An arginine on a loop, just past the end of an exposed strand, was the landmark of our site on the RelA/SpoT domain-containing protein from Psychrobacter pacificensis. Facing it was a minibinder of 63 residues. All the structures and outcomes here were computed predictions, untested by experiment.

The target sequence was: MKDSIPSKKQVKKAGEALANSNSSTSEYKKAMQVLSIWRSLHTTPLNTFQTTLRRKVKSLNFYSPIIAQRLKRTPSIILKLQRFQDMNLARMQDIGGLRIVLSTVGEVYRLQKNILEKSSRFDHDLKKLNDYIHDPKPDGYRGLHLIFRYKSVVHPHLDGLLIELNRPDYIGE

The starting binder was: MRLRRVEADPDRPAEYTFDAAGLIFEVDGRRYRLPDRSLYDRLRRLVADWAPDFIADDFPAED

Here is the predicted structure of the unmutated complex.
């Protein structure tokens, strides 16, 4: 029974314990176990997104697209919980990430349009859209961030999977 | 050959190497010859910037 899926309430409490410098060793160890399970629960939803998005990318006939996925590293999750007061681990939106690297900005926006069309078979809820192509990050990063809520009949719903559509178009000097 | 599904290791990122002369990408002991410099540069940049756990696209394998 140690591998049972934690509730969102248990995940929230684990996040609080990981962020609290006064947590006992026992509390911290239990919270790490919950985090490990919660983090790993993002793998299957990411694979589902990847399968659907790879099909869309293929149908749009892009030039040599790259599709990659990553789970946020455990130390990075804990640091984020410590830096942001009252952050709820169960609602952290970037634990599961998928990055689609395309050749042009035009391809990025074509894929965005395809994903968000109502006729699309991508039936997950878009929670947030950040357009860093028009408003680049200070370090020059340009990309489109889409955060979706993953809906599941088998697992607790995940409040965020980060899909980055980008082109490594760093303007040279 | 192609870059196959590789189960993510949540505690350890995958290791990648690159050979610019041959446009070669290597992961998990498998070598892939990339079709052009644009794809090679984009893949190398992605790995350097993000260290993905898993890359799903197919590439020609080098035997």
């Amino acid at each position: 029974m140690k591998d049972s899926i934690p509730s969102k309430k248990q995940v929230k409490k684990a996040g609080e314990a990981l962020a609290n410098s006064n947590s006992s060793t026992s509390e911290y160890k239990k919270a790490m176990q919950v985090l490990s399970i919660w983090r790993s629960l993002h793998t299957t939803p990411l694979n589902t997104f990847q399968t659907t998005l790879r099909r869309k990318v293929k149908s749009l006939n892009f030039y040599s697209p790259i599709i990659a996925q990553r789970l946020k590293r455990t130390p990075s999750i804990i640091l984020k919980l410590q830096r942001f007061q009252d952050m709820n681990l169960a609602r952290m939106q970037d634990i599961g990430g998928l990055r689609i690297v395309l050749s042009t900005v035009g391809e990025v926006y074509r894929l965005q349009k395809n994903i968000l069309e109502k006729s699309s078979r991508f039936d997950h809820d878009l929670k947030k859209l950040n357009d860093y192509i028009h408003d680049p990050k200070p370090d020059g990063y340009r990309g489109l961030h889409l955060i979706f809520r993953y809906k599941s009949v088998v697992h607790p719903h995940l409040d965020g999977l980060l899909i980055e559509l980008n082109r490594p178009d760093y303007i040279g000097e | 050959m192609r870059l196959r599904r590789v189960e993510a290791d949540p505690d350890r990122p995958a290791e990648y190497t690159f050979d610019a002369a041959g446009l070669i990408f290597e992961v998990d002991g498998r070598r892939y010859r990339l079709p052009d410099r644009s794809l090679y540069d984009r893949l190398r940049r992605l790995v350097a910037d993000w260290a993905p756990d898993f890359i799903a696209d197919d590439f020609p394998a080098e035997d």

That arginine was the target's R73. In the starting model, a binder strand paired with the target's strand at I67 and Q69, while a binder helix lay over the target's I66 and V101. A script chose the mutations, always applying them to the best binder so far, which I'll call the reference.

For the design with W50F, A51D and P52D, predicted affinity fell far below that of the starting reference. The binder's W50 had nestled against the target's A68 to R70 and G97 to R99, with binder P52 also resting on A68. The variant could not be placed reliably. Perhaps a smaller ring and added charges suited this pose poorly, but their effects could not be separated.

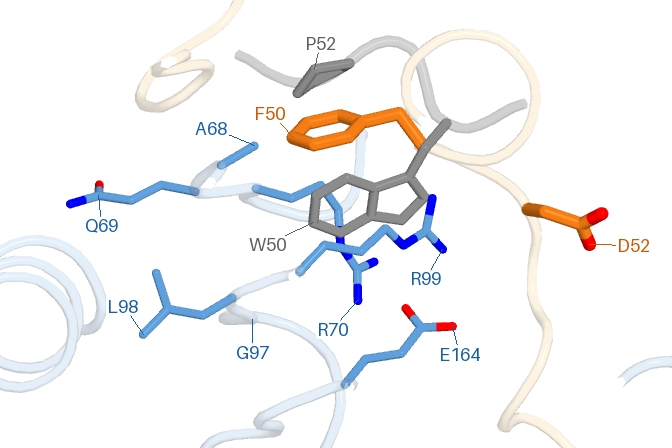
W50F and P52D near target A68, R70 and R99, with old side chains gray, new ones orange and target residues blue. Throughout, dashed lines are the polar contacts of just the one model drawn; only those that persist from model to model count as bonds in the text.

P13S, D49N and D53E in the binder greatly weakened predicted binding, leaving no dependable pose. Binder P13 and D49 had only grazed the target, whereas D53 had paired with the backbone of target Q69 and formed a salt bridge with R73. Glutamate kept the charge, so its extra length may have spoiled the geometry.

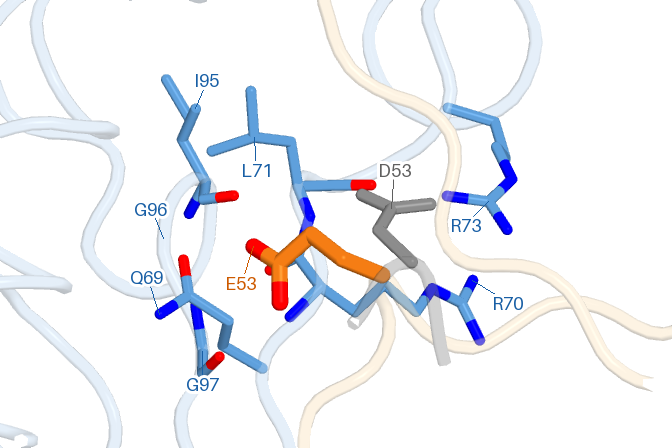
D53E, overlaid on the earlier pose, with target Q69, R70, L71 and R73.

L39A and I55R, applied to the same reference, yielded a much looser binder in the prediction, with no trustworthy placement. Binder L39 had leaned on target S64 and I66, while binder I55 had merely brushed the target strand. An added arginine may have been unwelcome at a site already rich in arginines.

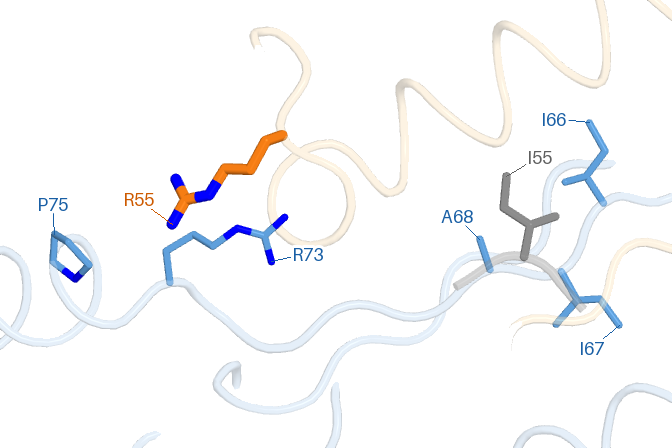
I55R, overlaid on the earlier pose, with target I66, I67, A68 and R73.

Modelled binding, given D11E and F54M, dropped steeply. Binder D11 had hardly met the target, but F54 had lain against target Q50 and Q69 and paired with the Q69 backbone. No convincing complex emerged. Trading a flat ring for a flexible chain may have loosened that pairing.

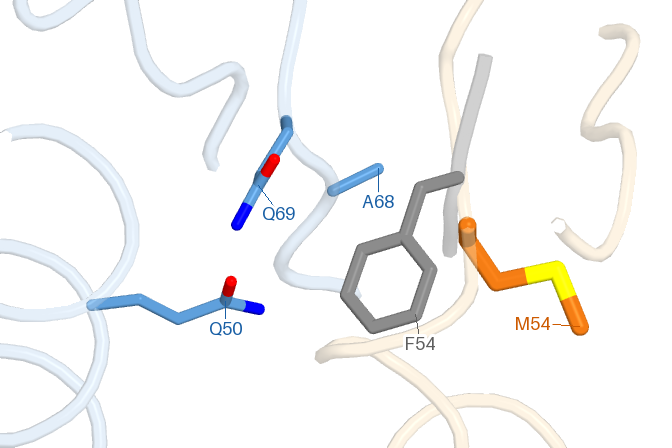
F54M beside target Q50, A68 and Q69.

For the P10D, W50D and D53N design, computed affinity fell sharply against the reference, and the pose became uncertain. Binder P10 had made a backbone hydrogen bond to target R39. The other mutations removed the binder's broad tryptophan ring and the charge facing target R73, and either loss could have been costly.

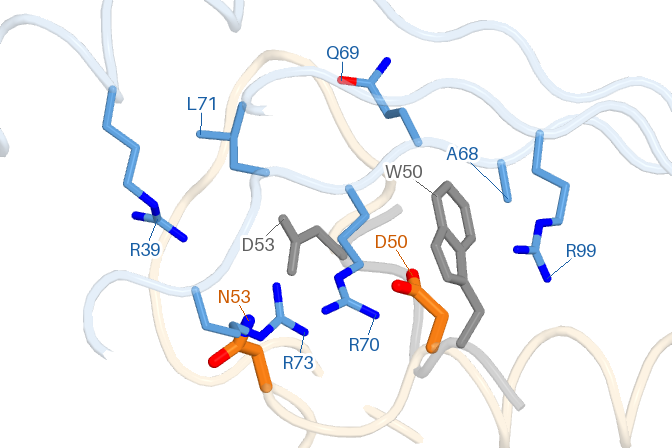
W50D and D53N, superposed on the earlier pose, with target Q69, R70, R73 and R99.

P10N, L39A and D58E together weakened predicted binding severely. They altered the binder's proline at target R39, shortened its leucine over target I66, and lengthened the acid that had bridged to target R54. With no reliable new pose, the contacts could not tell us which mattered.

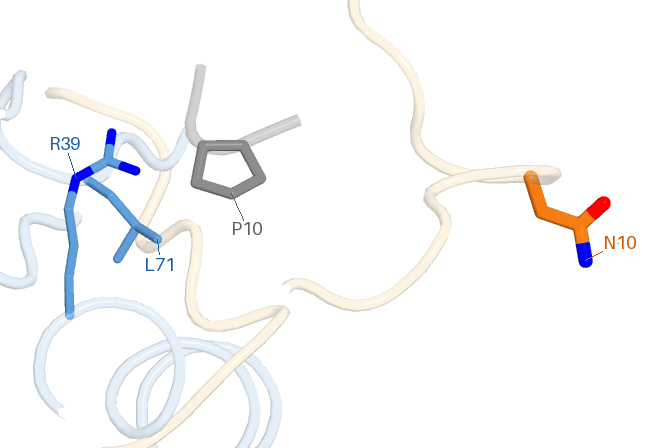
P10N, superposed on the earlier pose, with target R39 and L71.

P10T, R42T and D58W yielded a design expected to bind far more loosely. Binder R42 had hydrogen-bonded to target S103 and the S64 backbone, a span probably beyond threonine. Nor could tryptophan replace the salt bridge to target R54. Both explanations were inferences, since the variant found no settled position.

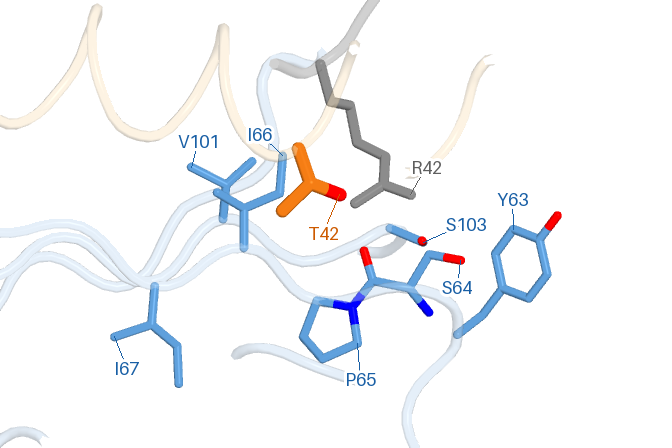
R42T, placed on the earlier pose, with target S64, V101 and S103.

With L46F, F54M and D57R, predicted binding dropped a long way, and no credible pose remained. Binder L46 had fitted against target R99 and V101, where a ring may have been too bulky. Binder D57 had hydrogen-bonded to the backbone of target I66 and I67, a role arginine was unlikely to fill, and the binder's F54 ring was gone again.

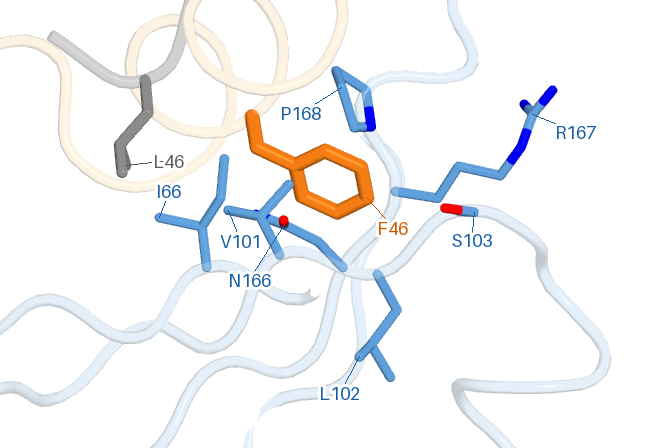
L46F, placed on the earlier pose, with target I66, V101 and P168.

For the P10A, D11P and R42I design, predicted affinity fell relative to the reference. The binder shifted, and its A10 and P11 only skimmed target R39. Its I42 rested on target I66 and P168 but lacked arginine's hydrogen bonds to S64 and S103, a plausible source of the loss. Binder A56 gained contact with target R54, while binder L46 left target V101. The starting design remained the reference.

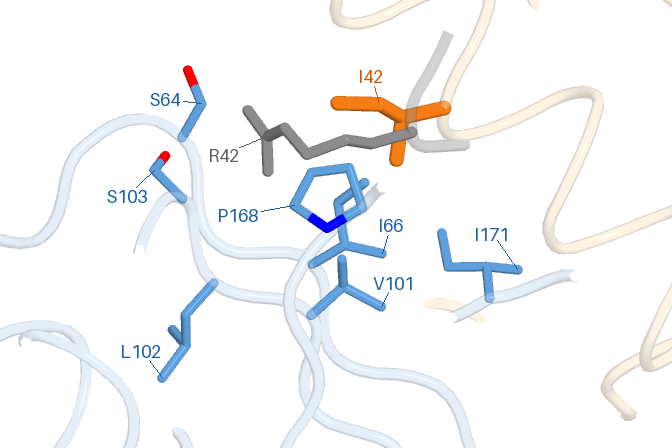
R42I among target S64, I66, S103 and P168.

D57I and P60F in the binder greatly strengthened predicted binding. Where the aspartate had hydrogen-bonded to the target backbone, I57 now sat against target A68. Binder P60 had lacked a steady partner, but F60 lay on target S64 and P65. The pose moved, bringing binder L3 to target R54 and binder R5 to target N47, though also near the like charge of R54. Binder W50 lost its hydrogen bond to target R70. A strand-favoring isoleucine and an aromatic ring probably added useful nonpolar contact, although neither was tested alone. Both were carried forward in the new reference.

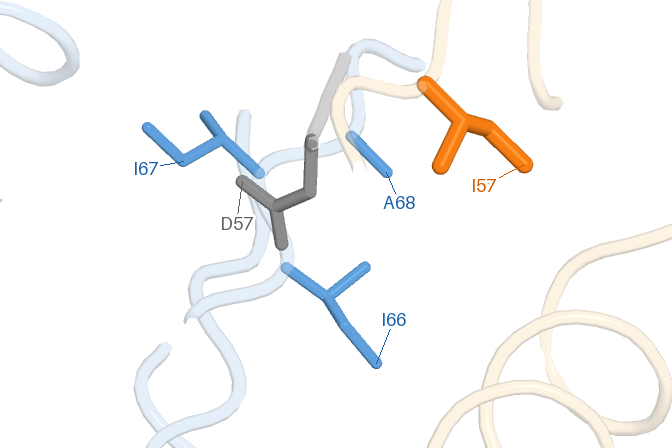
D57I, with the old binder overlaid on the new pose, beside target I66, I67 and A68.

L39A, W50F and P52D, applied to that reference, yielded a tighter predicted binder. Binder A39 largely let go of target I66, and F50 gave up the tryptophan's broad packing while making a backbone hydrogen bond to target R73. Binder D52 kept the proline's backbone bond to R73 and added salt bridges to target R70 and R99, which may have outweighed the lost packing. Notice that each mutation had appeared earlier in a design that fared badly. The shifted pose, or different companions such as A51D, might explain the reversal. All three joined the reference.

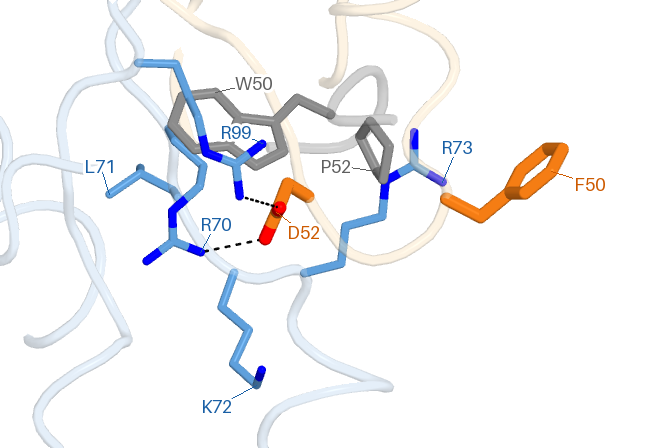
W50F and P52D, with the old binder overlaid on the new pose, beside target R70, R73 and R99.

Computed binding, given R42I and L46I, dropped far below this new reference. Both isoleucines settled on target I66 and V101, but the hydrogen bonds to target S64 and S103 vanished, as did the leucine's contact with target R99. Binder R5 also lost its bond to target Q50. Extra packing by binder F50 apparently did not compensate.

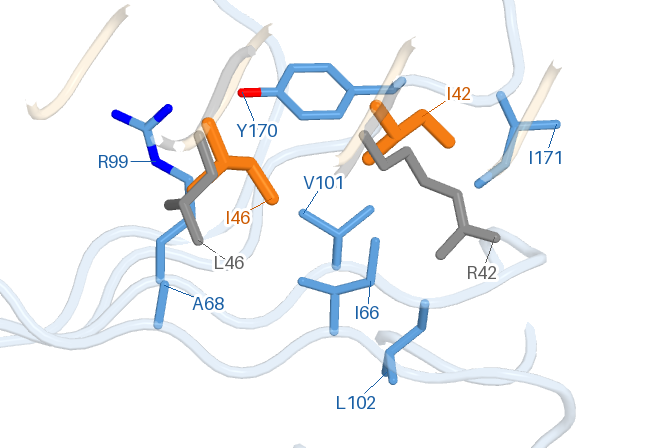
R42I and L46I near target I66, R99 and V101.

For the F54Y and I57K design, expected affinity fell heavily, with no secure pose. In the reference, binder F54 lay against target R70 and R99, and binder I57 covered target A68. Lysine would have brought a positive charge to that small nonpolar patch, and tyrosine's hydroxyl may also have fitted poorly.

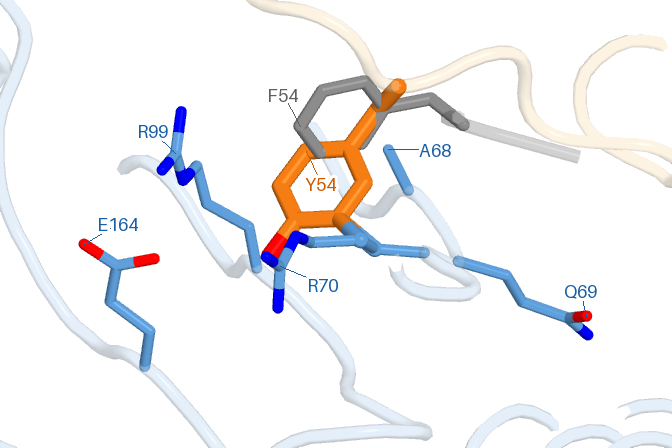
F54Y near target A68, R70 and R99.

R5Y, A56M and I57M weakened modelled binding by a wide margin. Binder R5 had hydrogen-bonded to target Q50, whereas tyrosine found no lasting partner. Binder M56 still touched target Q69 but lost alanine's backbone bonds to Q69 and Q50. Binder M57 stayed on target A68 as the pose shifted, suggesting that side-chain packing could not substitute for those hydrogen bonds.

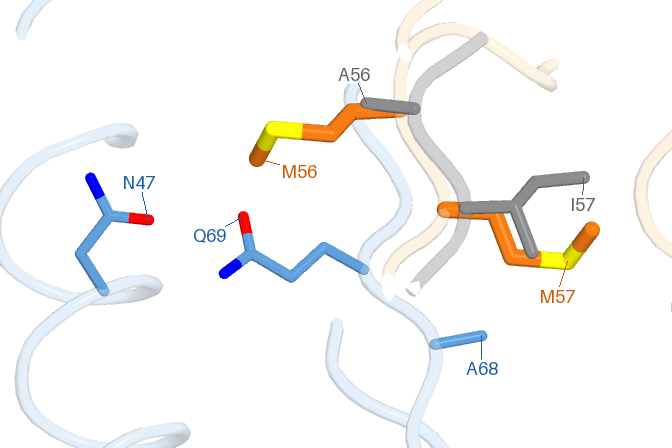
A56M and I57M, with the old binder set on the new pose, beside target N47, A68 and Q69.

L46M, F54Y and D58P yielded a far looser predicted binder whose position was unresolved. Binder L46 and F54 had both leaned on target R99. Binder D58 had engaged target Q50 and R54 and paired with the I67 backbone. Proline offered neither a charge nor a backbone amide hydrogen, making it a likely contributor.

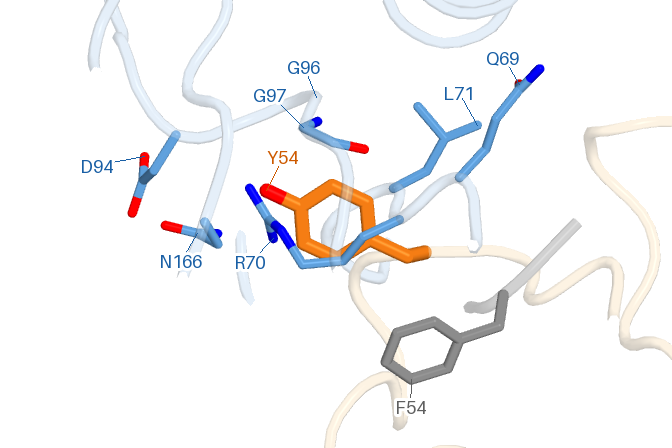
F54Y, overlaid on the earlier pose, with target Q69, R70 and L71.

Given D36M, A56G and D58F, predicted binding dropped drastically, again without a dependable pose. Methionine could not reproduce binder D36's hydrogen bond to target Y63, and phenylalanine removed the acid facing target R54. Glycine may also have made the binder strand too flexible where it had paired with target Q69.

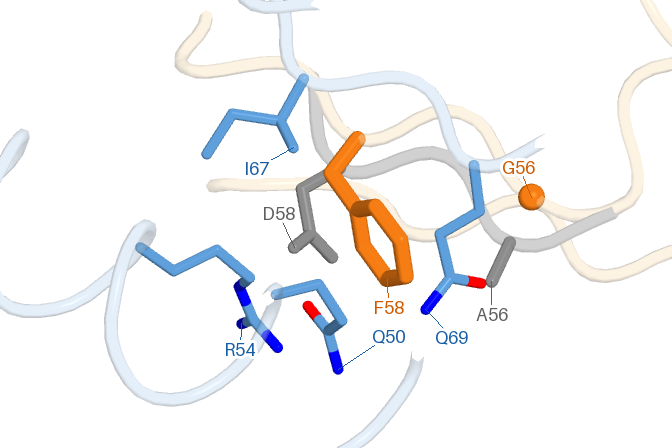
D58F and A56G beside target Q50, R54, I67 and Q69.

The best design overall therefore carried D57I and P60F together with L39A, W50F and P52D. It was predicted to bind far better than the start, with a confidently modelled interface.

Its sequence was: MRLRRVEADPDRPAEYTFDAAGLIFEVDGRRYRLPDRSAYDRLRRLVADFADDFIAIDFFAED

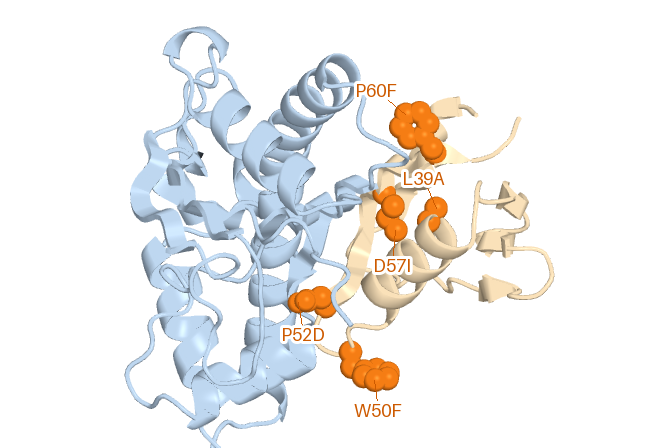
The whole final complex, with the target pale blue, the binder pale orange and side chains that differ from the start as orange spheres.

So what did this target want? The predictions favored a binder strand paired with target I67, Q69 and L71, slid about two residues from its starting register. Along it, they favored aspartates at binder positions 52, 53 and 58, facing target R70 and R99, R39 and R73, and R54 respectively. Nonpolar binder residues lay around those acids: F54 against arginine side chains, I55 and a small A56 at target Q69, I57 on target A68, and F60 over target S64 and P65.

Away from the strand, the favored binder kept R42 reaching to target S64 and S103, L46 on target R99, D36 at target Y63, R5 at target Q50 and P10 at target R39. Its original L39 and W50 were dispensable in the later pose, at least alongside D52.

The predictions disfavored designs that shortened binder R42, replaced D53, F54 or D58, or put positive charges at binder positions 55 or 57, glycine at 56 or proline at 58. Because every mutation came with others, those warnings applied to combinations, and no single substitution was shown to be responsible.